Mutations in a minibinder against a bacterial PEGA domain-containing protein

The target is a PEGA domain-containing protein from Bacteria, possibly shown as a single domain of the full protein. Its sequence is: MEFFTVSCLRRGRVSVDGLYQGENKTGGTLKVFQCRAGLHDVSLECKIGQKCREMTQRVLISGTNAIVPLVIGFVCEVQDGSDLERH

The binder is a 93-residue helical minibinder, and the starting design reads: SDAKLIGEILKIMAKMPLDVLINFKNALKAIKASPKELRKIFIKYVRNYRHETVSEKEKAKAVKLIKKLSPKGMKRLKKAFIKKVEKMEKANQ

Folding the sequences together gives this model.
Amino acid sequence: MEFFTVSCLRRGRVSVDGLYQGENKTGGTLKVFQCRAGLHDVSLECKIGQKCREMTQRVLISGTNAIVPLVIGFVCEVQDGSDLERH
Amino acid sequence: SDAKLIGEILKIMAKMPLDVLINFKNALKAIKASPKELRKIFIKYVRNYRHETVSEKEKAKAVKLIKKLSPKGMKRLKKAFIKKVEKMEKANQ
Repeated sequence: MEFFTVSCLRRGRVSVDGLYQGENKTGGTLKVFQCRAGLHDVSLECKIGQKCREMTQRVLISGTNAIVPLVIGFVCEVQDGSDLERH
Repeated sequence: SDAKLIGEILKIMAKMPLDVLINFKNALKAIKASPKELRKIFIKYVRNYRHETVSEKEKAKAVKLIKKLSPKGMKRLKKAFIKKVEKMEKANQ
């Protein structure tokens, strides 16, 4: 049994291999997810402004425990200010 | 000295997002661990952090510095880490 967390600037919905697992954090505390060892598609769907963005990483999850989960980081770039980028 | 090493280690670790640091702080406060176990826990935590905010070069440096700490230094690192994260946590409220 392996353990992981999903770190992002924003709160979002975590899925593993297409199956919803819960939000990545509650009250600033990261949720520790569990899975079998191996290669998984870990997805984060987060809302940035009024837009929803879904990002997926294919990650080999191994060598973890409940004290030291794997931290899978997603970059939630603030692209909703794209009106500033029109130039 | 251990104090200098602790400062350098914390400078690297502080580049991690606050939610990651809080998670590790809470885990550390929930366990009783010998200095030998603490060293393994800190090294594993740094290695299991896979996000661009800390480069692989910086992670390797942090691991090397953690390995240099005395057993007493490891206890001091734990205390200093928790204190720093709690200060950051309060400042963010």

Each structure and each outcome below is computed: it comes from a model's reading of a predicted interface, and no experiment has confirmed any of it.

The starting design sits on two neighboring patches of the target. One is polar and charged, around S7 on a strand and K25 in a loop, with L30 beside it. The other is mostly greasy and runs from I67 and V68 in a loop into the strand residues L70, V71, G73 and F74, with V75 just beyond.

Helix 2 of the binder covers the first patch. Its D19 hydrogen-bonds to target S7, forms a salt bridge with target K25 and packs against L30, while V20 packs on L30 and V71. Binder I31, in the loop after that helix, rests on I67. Helix 3 brings K44, Y45 and N48 to V68. The K44 side chain also hydrogen-bonds to the backbone of G63, and the N48 side chain to the backbone of V68.

The loop after helix 3, binder residues 49 to 52, runs along the target strand. The backbones of N48 and R50 hydrogen-bond to the target backbone at V71 and G73, contacts that depend little on which side chain is present. Around them, Y49 packs on V71, R50 on L70, H51 on G73 and E52 on V75, and the H51 side chain hydrogen-bonds to the backbone of F74.

1. Honestly, the Y49G/H51S mutant looks like a step backward in the predictions. Both mutations fall in the binder loop that follows helix 3. In the starting design, Y49 packs on target V71, while H51 packs on G73 and hydrogen-bonds to the backbone of F74. The model places neither replacement with confidence, so there are no new contacts to read. Both new side chains are much smaller, which probably leaves less to cover the target strand, though the pair can't be split into separate effects. The starting design remains the current lead.

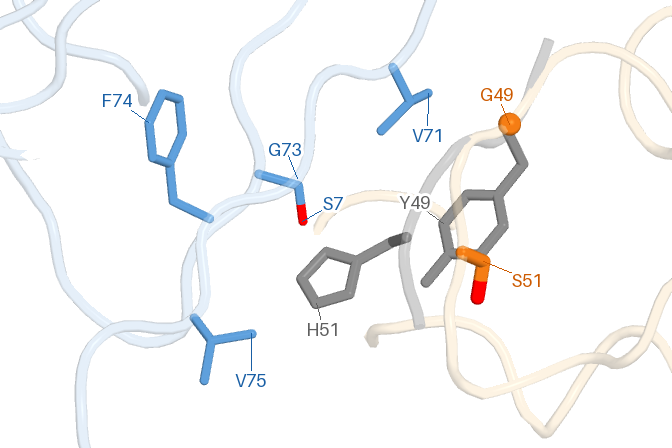
Y49G/H51S near target residues S7, V71, G73, F74 and V75, with the old side chains in gray, the new ones in orange and the target's residues in blue. Each close-up shows one of several predicted models, with close polar atoms joined by dashes; the text goes by what most predictions agree on, which may be fewer bonds.

2. The complex formed by the target and the binder bearing K44E/Y45F is likely no different from the current lead. Both residues sit on helix 3, facing the target loop around V68. K44 starts with a side-chain hydrogen bond to the backbone of G63 and packing on V68; E44 keeps the packing but loses the hydrogen bond. Y45 packs on V68, whereas F45, lacking the hydroxyl, only grazes it. The lost contacts seem to cost little here, or one mutation offsets the other. With no predicted gain, the current lead keeps K44 and Y45.

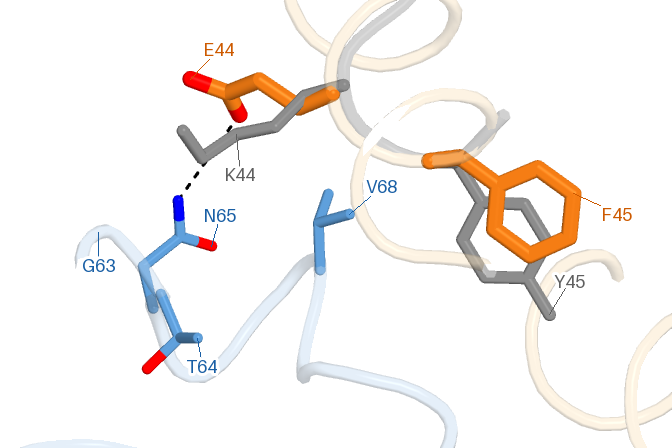
K44E/Y45F beside target residues G63, T64, N65 and V68.

3. I41A/E52L is worth a look, because it is predicted to impair binding to the target. I41 is on helix 3 of the binder and makes only light contact with target I67 and V68. E52, at the far end of the binding loop, packs on V75. Neither A41 nor L52 is placed reliably by the model. Alanine has less bulk to offer the greasy I67 and V68, which may account for some of the loss, but the E52L change could contribute just as well. The current lead is unchanged.

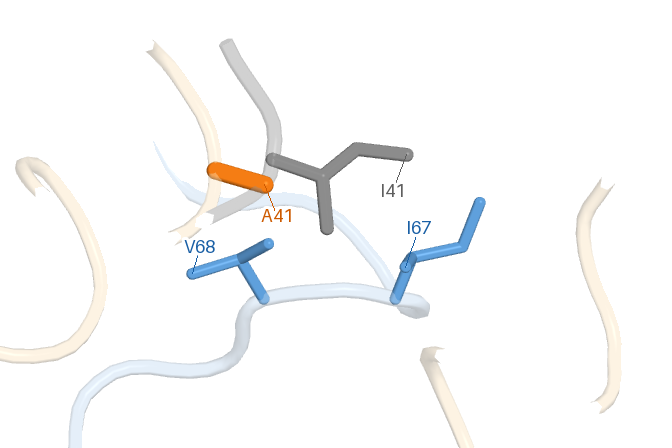
I41A, shown with target residues I67 and V68.

4. If you make Y49E/E52P in this binder, predicted binding to the target goes down. Y49 and E52 belong to the same loop, with Y49 packed on target V71 and E52 on V75. Once mutated, neither residue has a dependable modelled position. A charged glutamate is a poor match for a greasy valine, so Y49E is a plausible source of trouble, but proline at 52 changes the loop at the same time and may share the blame. Neither mutation is carried forward.

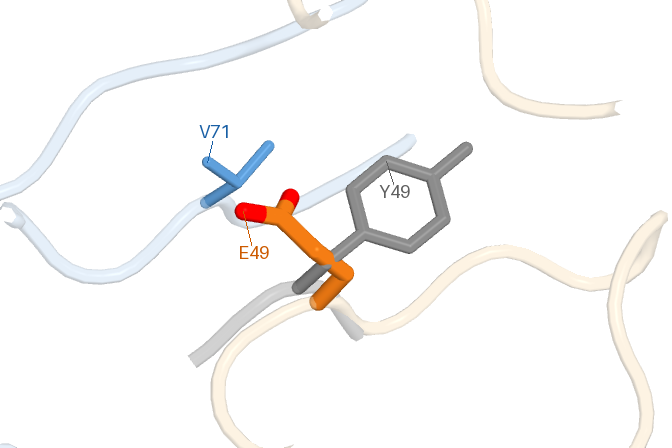
Y49E and the target residue it faces, V71.

5. Looking at Y49W/H51S, the predicted binding verdict is unfavorable. This mutant keeps an aromatic at position 49, a larger one, opposite target V71. At position 51 it swaps histidine, with its packing on G73 and hydrogen bond to the backbone of F74, for serine. The model is again unsure where either new side chain goes. Bulk at 49 evidently doesn't rescue the pair, and the smaller serine may be giving up contact with the strand, although W49 could also fit badly. The current lead stands.

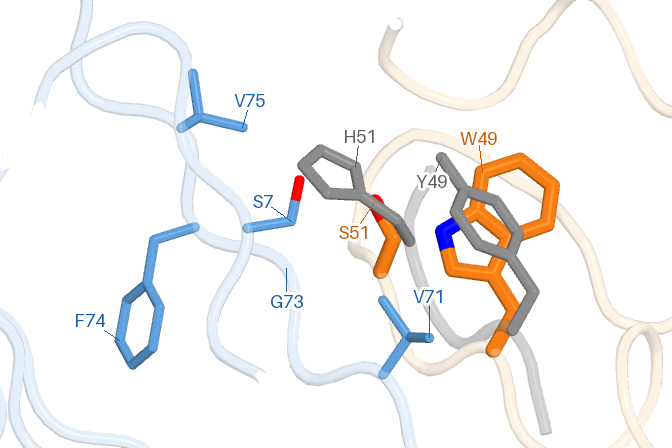
Y49W/H51S against target residues S7, V71, G73, F74 and V75.

6. Owing to H51L, the complex is expected to weaken. This mutation is made alone, so the loss belongs to position 51. H51 contributes both packing on target G73 and a side-chain hydrogen bond to the backbone of F74. Leucine is similar in bulk but can't form that hydrogen bond, which is the likeliest reason for the drop. The modelled position of L51 is itself uncertain, so its actual contacts remain unknown. H51 stays in the current lead.

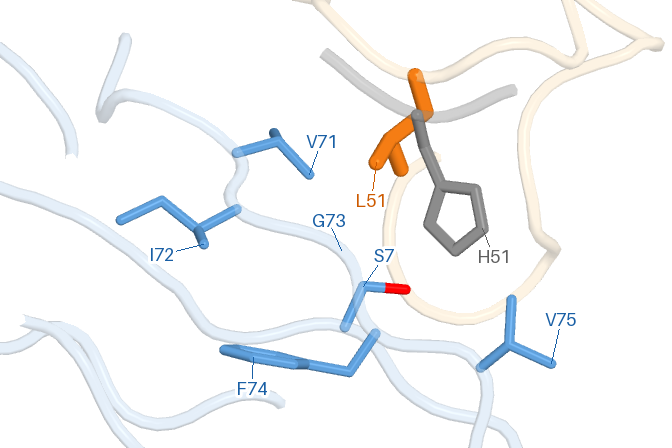
H51L with target residues S7, V71, I72, G73, F74 and V75.

7. Honestly, the P17R mutant looks like an improvement, as far as the predictions go. Position 17 lies in the binder loop just ahead of helix 2, where P17 makes only slight contact with target S7. R17 packs on L9 instead. It also comes close to K25, and two positive charges near each other are normally unwelcome. The longer side chain probably gains more by covering extra target surface than it loses to that repulsion. P17R is a single mutation, so the credit is its own, and it joins the current lead.

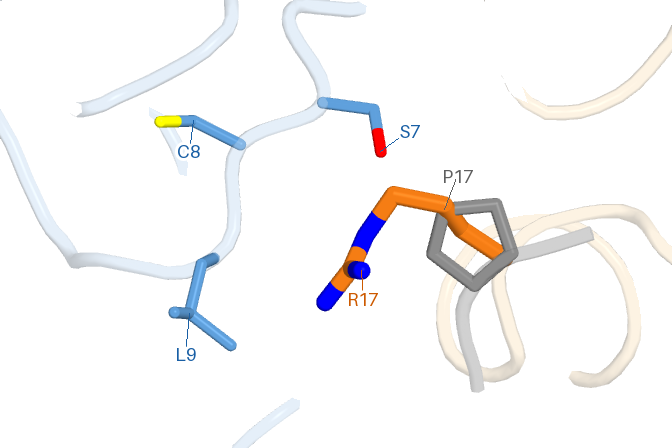
P17R close to target residues S7, C8 and L9.

8. The complex formed by the target and the binder bearing Y45F/R50Q is likely tighter than with the current lead. F45, on helix 3, again drops from packing on target V68 to a light touch. In the loop, Q50 repeats what R50 did: it packs on L70 while its backbone hydrogen-bonds with the backbones of V71 and G73. The contacts don't explain the gain, and the two mutations can't be credited separately. Both are carried forward, so the current lead now has R17, F45 and Q50.

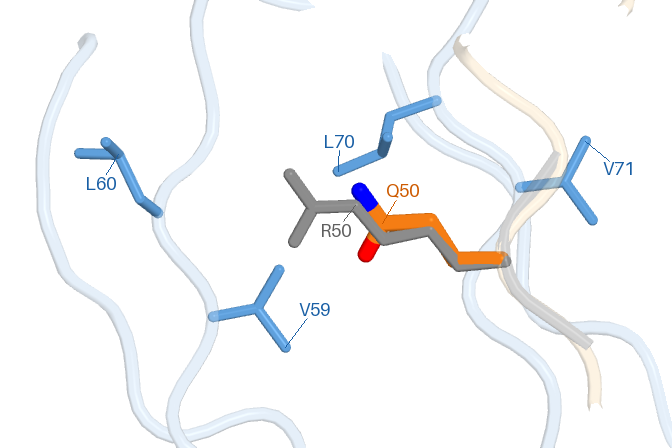
R50Q alongside target residues V59, L60, L70 and V71.

9. N23A is worth a look, because it is predicted to impair binding to the target. N23 is on helix 2 of the binder and lightly touches three target residues, T5, L30 and P69. Alanine has no steady contact with any of them. The simplest inference is that the shorter side chain no longer reaches, and that several faint contacts together were worth something. As a single mutation, this one isolates the effect to position 23, and the current lead keeps N23.

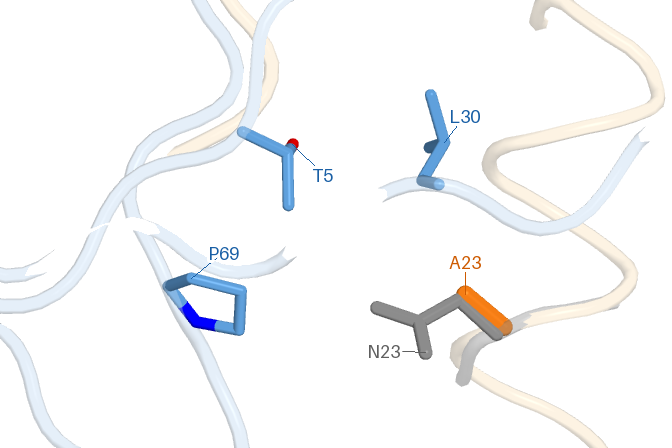
N23A in the neighborhood of target residues T5, L30 and P69.

10. If you make V20I/N48L in this binder, predicted binding to the target goes down. Locally the packing grows: I20 adds target S7 to L30 and V71, and L48 adds T64 to V68 and L70. L48 keeps the backbone pairing with V71 but loses the side-chain hydrogen bond to the backbone of V68. F45 now packs on V68. Elsewhere, D19 loses both its hydrogen bond to S7 and its salt bridge with K25, and H51 loses its hydrogen bond to the backbone of F74. Those polar losses probably outweigh the added packing, though which mutation causes them is unclear. V20 and N48 remain.

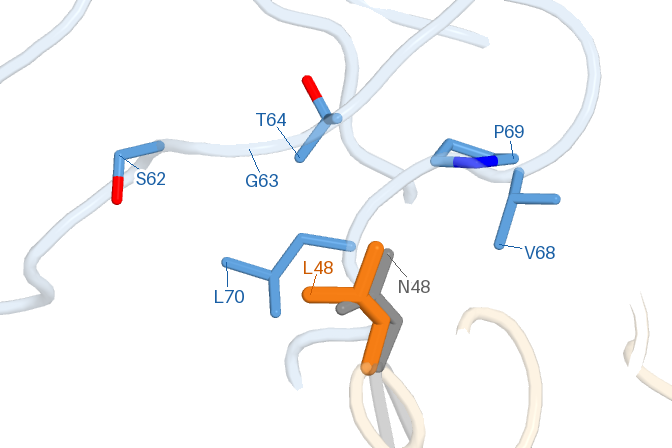
N48L facing target residues S62, G63, T64, V68, P69 and L70.

11. Looking at D19E, the predicted binding verdict is favorable. D19 already hydrogen-bonds to target S7, forms a salt bridge with K25 and packs on L30. E19 does all of this, and adds packing on S7 and a side-chain hydrogen bond to the backbone of C8. The cost is that R17 no longer packs on L9. Glutamate has the same negative charge on a slightly longer side chain, and the extra reach probably accounts for the added contacts. This is a single mutation, and E19 enters the current lead.

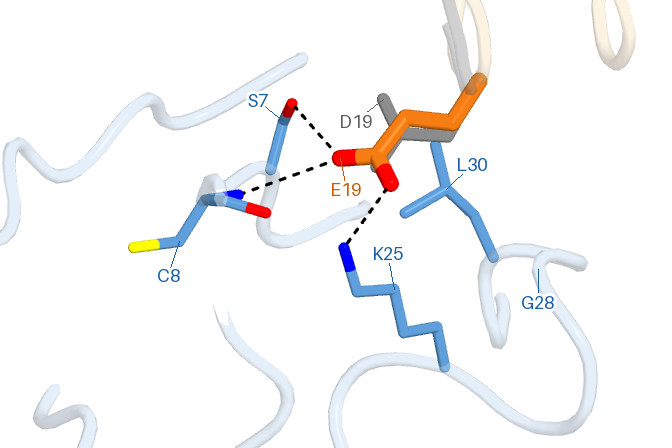
D19E by target residues S7, C8, K25, G28 and L30.

12. Owing to F45L/N48Q, the complex is expected to weaken by a large margin. L45 packs on target V68, where F45 barely reached it. Q48 moves its side-chain hydrogen bond from the backbone of V68 to that of G63, and keeps its packing on L70 and its backbone pairing with V71, but it no longer packs on V68. That lost packing may be part of the problem, yet the contacts alone don't account for so large a drop, and either mutation could be responsible. The current lead keeps F45 and N48.

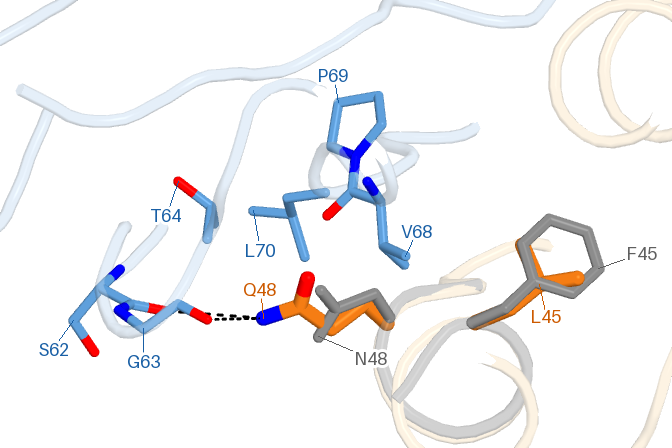
F45L/N48Q near target residues S62, G63, T64, V68, P69 and L70.

13. Honestly, the A30K/N48F mutant looks like an improvement in the model's view. Position 30, on helix 2, has no steady contact with the target before or after the change. F48 gives up asparagine's side-chain hydrogen bond to the backbone of V68, but packs on G63 and T64 as well as V68 and L70, and its backbone still pairs with V71. Binder A27 also comes to pack on I67. The larger aromatic surface of F48 is the likelier source of the gain, but A30K hasn't been tested alone. Both mutations join the current lead.

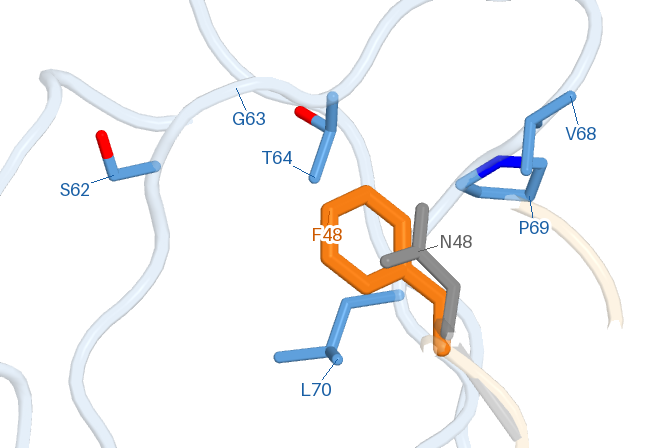
N48F over target residues S62, G63, T64, V68, P69 and L70.

14. The complex formed by the target and the binder bearing E19F/F48Y is likely far looser than with the current lead. E19 gives up its hydrogen bonds to target S7 and the backbone of C8, and its salt bridge with K25; F19 offers only packing on K25, G28 and L30. Y48 gains a side-chain hydrogen bond to the backbone of S62 but stops packing on V68. R17 regains its packing on L9 and loses a hydrogen bond to S7. Losing the negative charge opposite K25 is a reasonable explanation, though Y48 may add to the damage. E19 and F48 are retained.

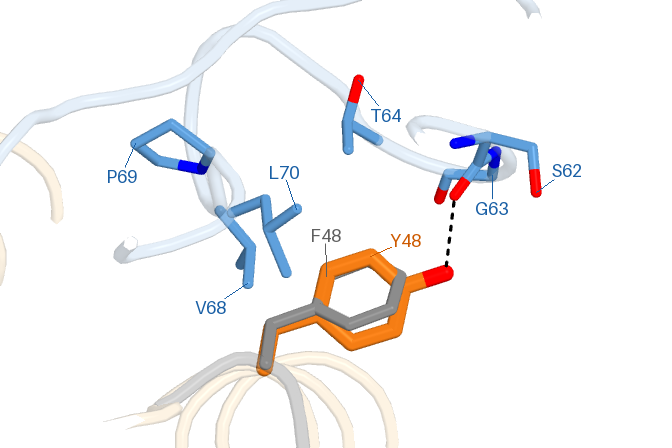
F48Y with target residues S62, G63, T64, V68, P69 and L70.

15. E19V is worth a look, because it is predicted to impair binding to the target severely. Here position 19 changes alone. Valine packs on target T29 and L30, but the hydrogen bonds to S7 and the C8 backbone and the salt bridge with K25 all go. N23 picks up a side-chain hydrogen bond to the backbone of L30, and A27 loses its packing on I67. A small greasy side chain can't answer the charge on K25, which is probably the heart of the loss. The current lead keeps E19.

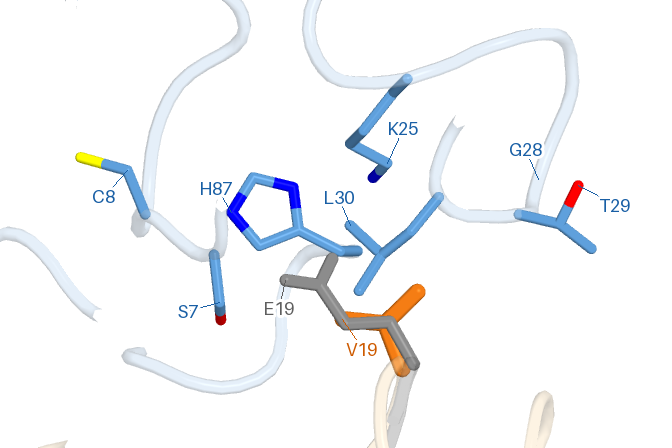
E19V amid target residues S7, C8, K25, G28, T29, L30 and H87.

16. If you make R17F/F45L in this binder, predicted binding to the target goes down sharply. In the current lead, R17 hydrogen-bonds to target S7 and to the backbone of C8, despite its like charge near K25. F17 packs on S7 and C8 but makes neither hydrogen bond. L45 touches V68 as lightly as F45 did. In addition, E19 loses its hydrogen bond to S7, and H51 its packing there. Phenylalanine's inability to replace the polar contacts is a likely factor, but F45L can't be cleared. Neither mutation is kept.

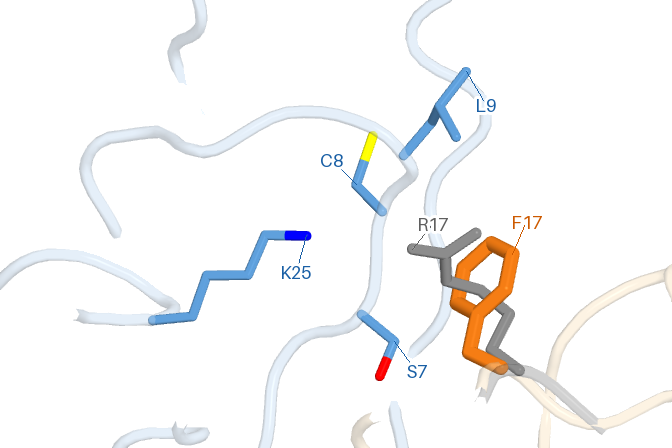
R17F around target residues S7, C8, L9 and K25.

17. Looking at R17H/Q50R, the predicted binding verdict is unfavorable. H17 keeps the hydrogen bond to target S7 and packs on C8, but loses the one to the C8 backbone. R50 adds packing on V59 to its contact with L70, and its backbone pairing with V71 and G73 is intact. V20 gains packing on L30, while H51 loses its packing on S7. Histidine is shorter than arginine, which may explain the missing hydrogen bond, though the share of each mutation is unknown. R17 and Q50 stay.

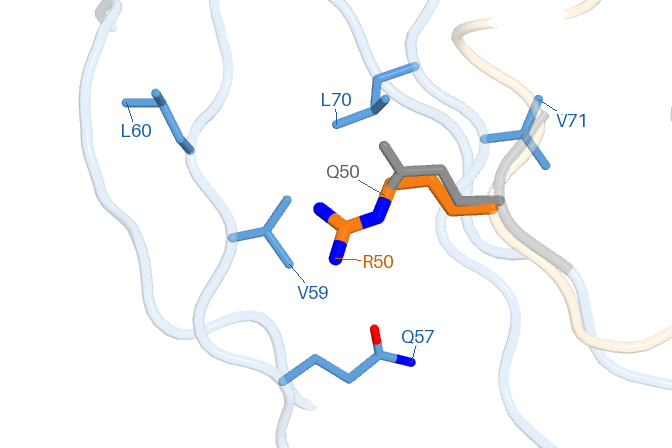
Q50R next to target residues Q57, V59, L60, L70 and V71.

The best design of the run is therefore the mutant carrying P17R, D19E, A30K, Y45F, N48F and R50Q, predicted to bind far better than the starting design: SDAKLIGEILKIMAKMRLEVLINFKNALKKIKASPKELRKIFIKFVRFYQHETVSEKEKAKAVKLIKKLSPKGMKRLKKAFIKKVEKMEKANQ

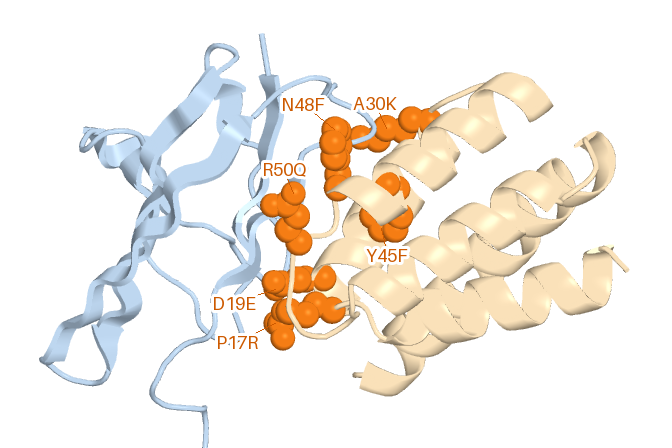
The whole final complex, with the target in pale blue, the binder in pale orange and the side chains that differ from the start as orange spheres.

The predictions favor a binder that treats the two patches differently. Around S7, C8 and K25, the target wants polar side chains with reach. Position 19 is the clearest case: it needs an acid, with glutamate favored over aspartate, and valine there is predicted to be very costly. Phenylalanine fared just as badly, though in a pair. At position 17, arginine is favored over proline; phenylalanine and histidine both lost ground, again in pairs. N23 is best left alone.

Along V68 and L70, the target favors a broad aromatic. Phenylalanine at position 48 came with the gain, while leucine, glutamine and tyrosine all appeared in losing pairs, so the preference is suggestive, not isolated. Phenylalanine at 45 and glutamine at 50 arrived together in a better design, for reasons the contacts don't show.

In the loop along the target strand, H51 should stay: leucine alone weakens the predicted complex, and both pairs with serine did too. Every change tried at Y49 and E52 also lost, always in company, so caution is wiser than a firm rule. Above all, avoid trading the hydrogen bonds and salt bridge near K25 for greasy packing, even when the new side chain seems to fill the space.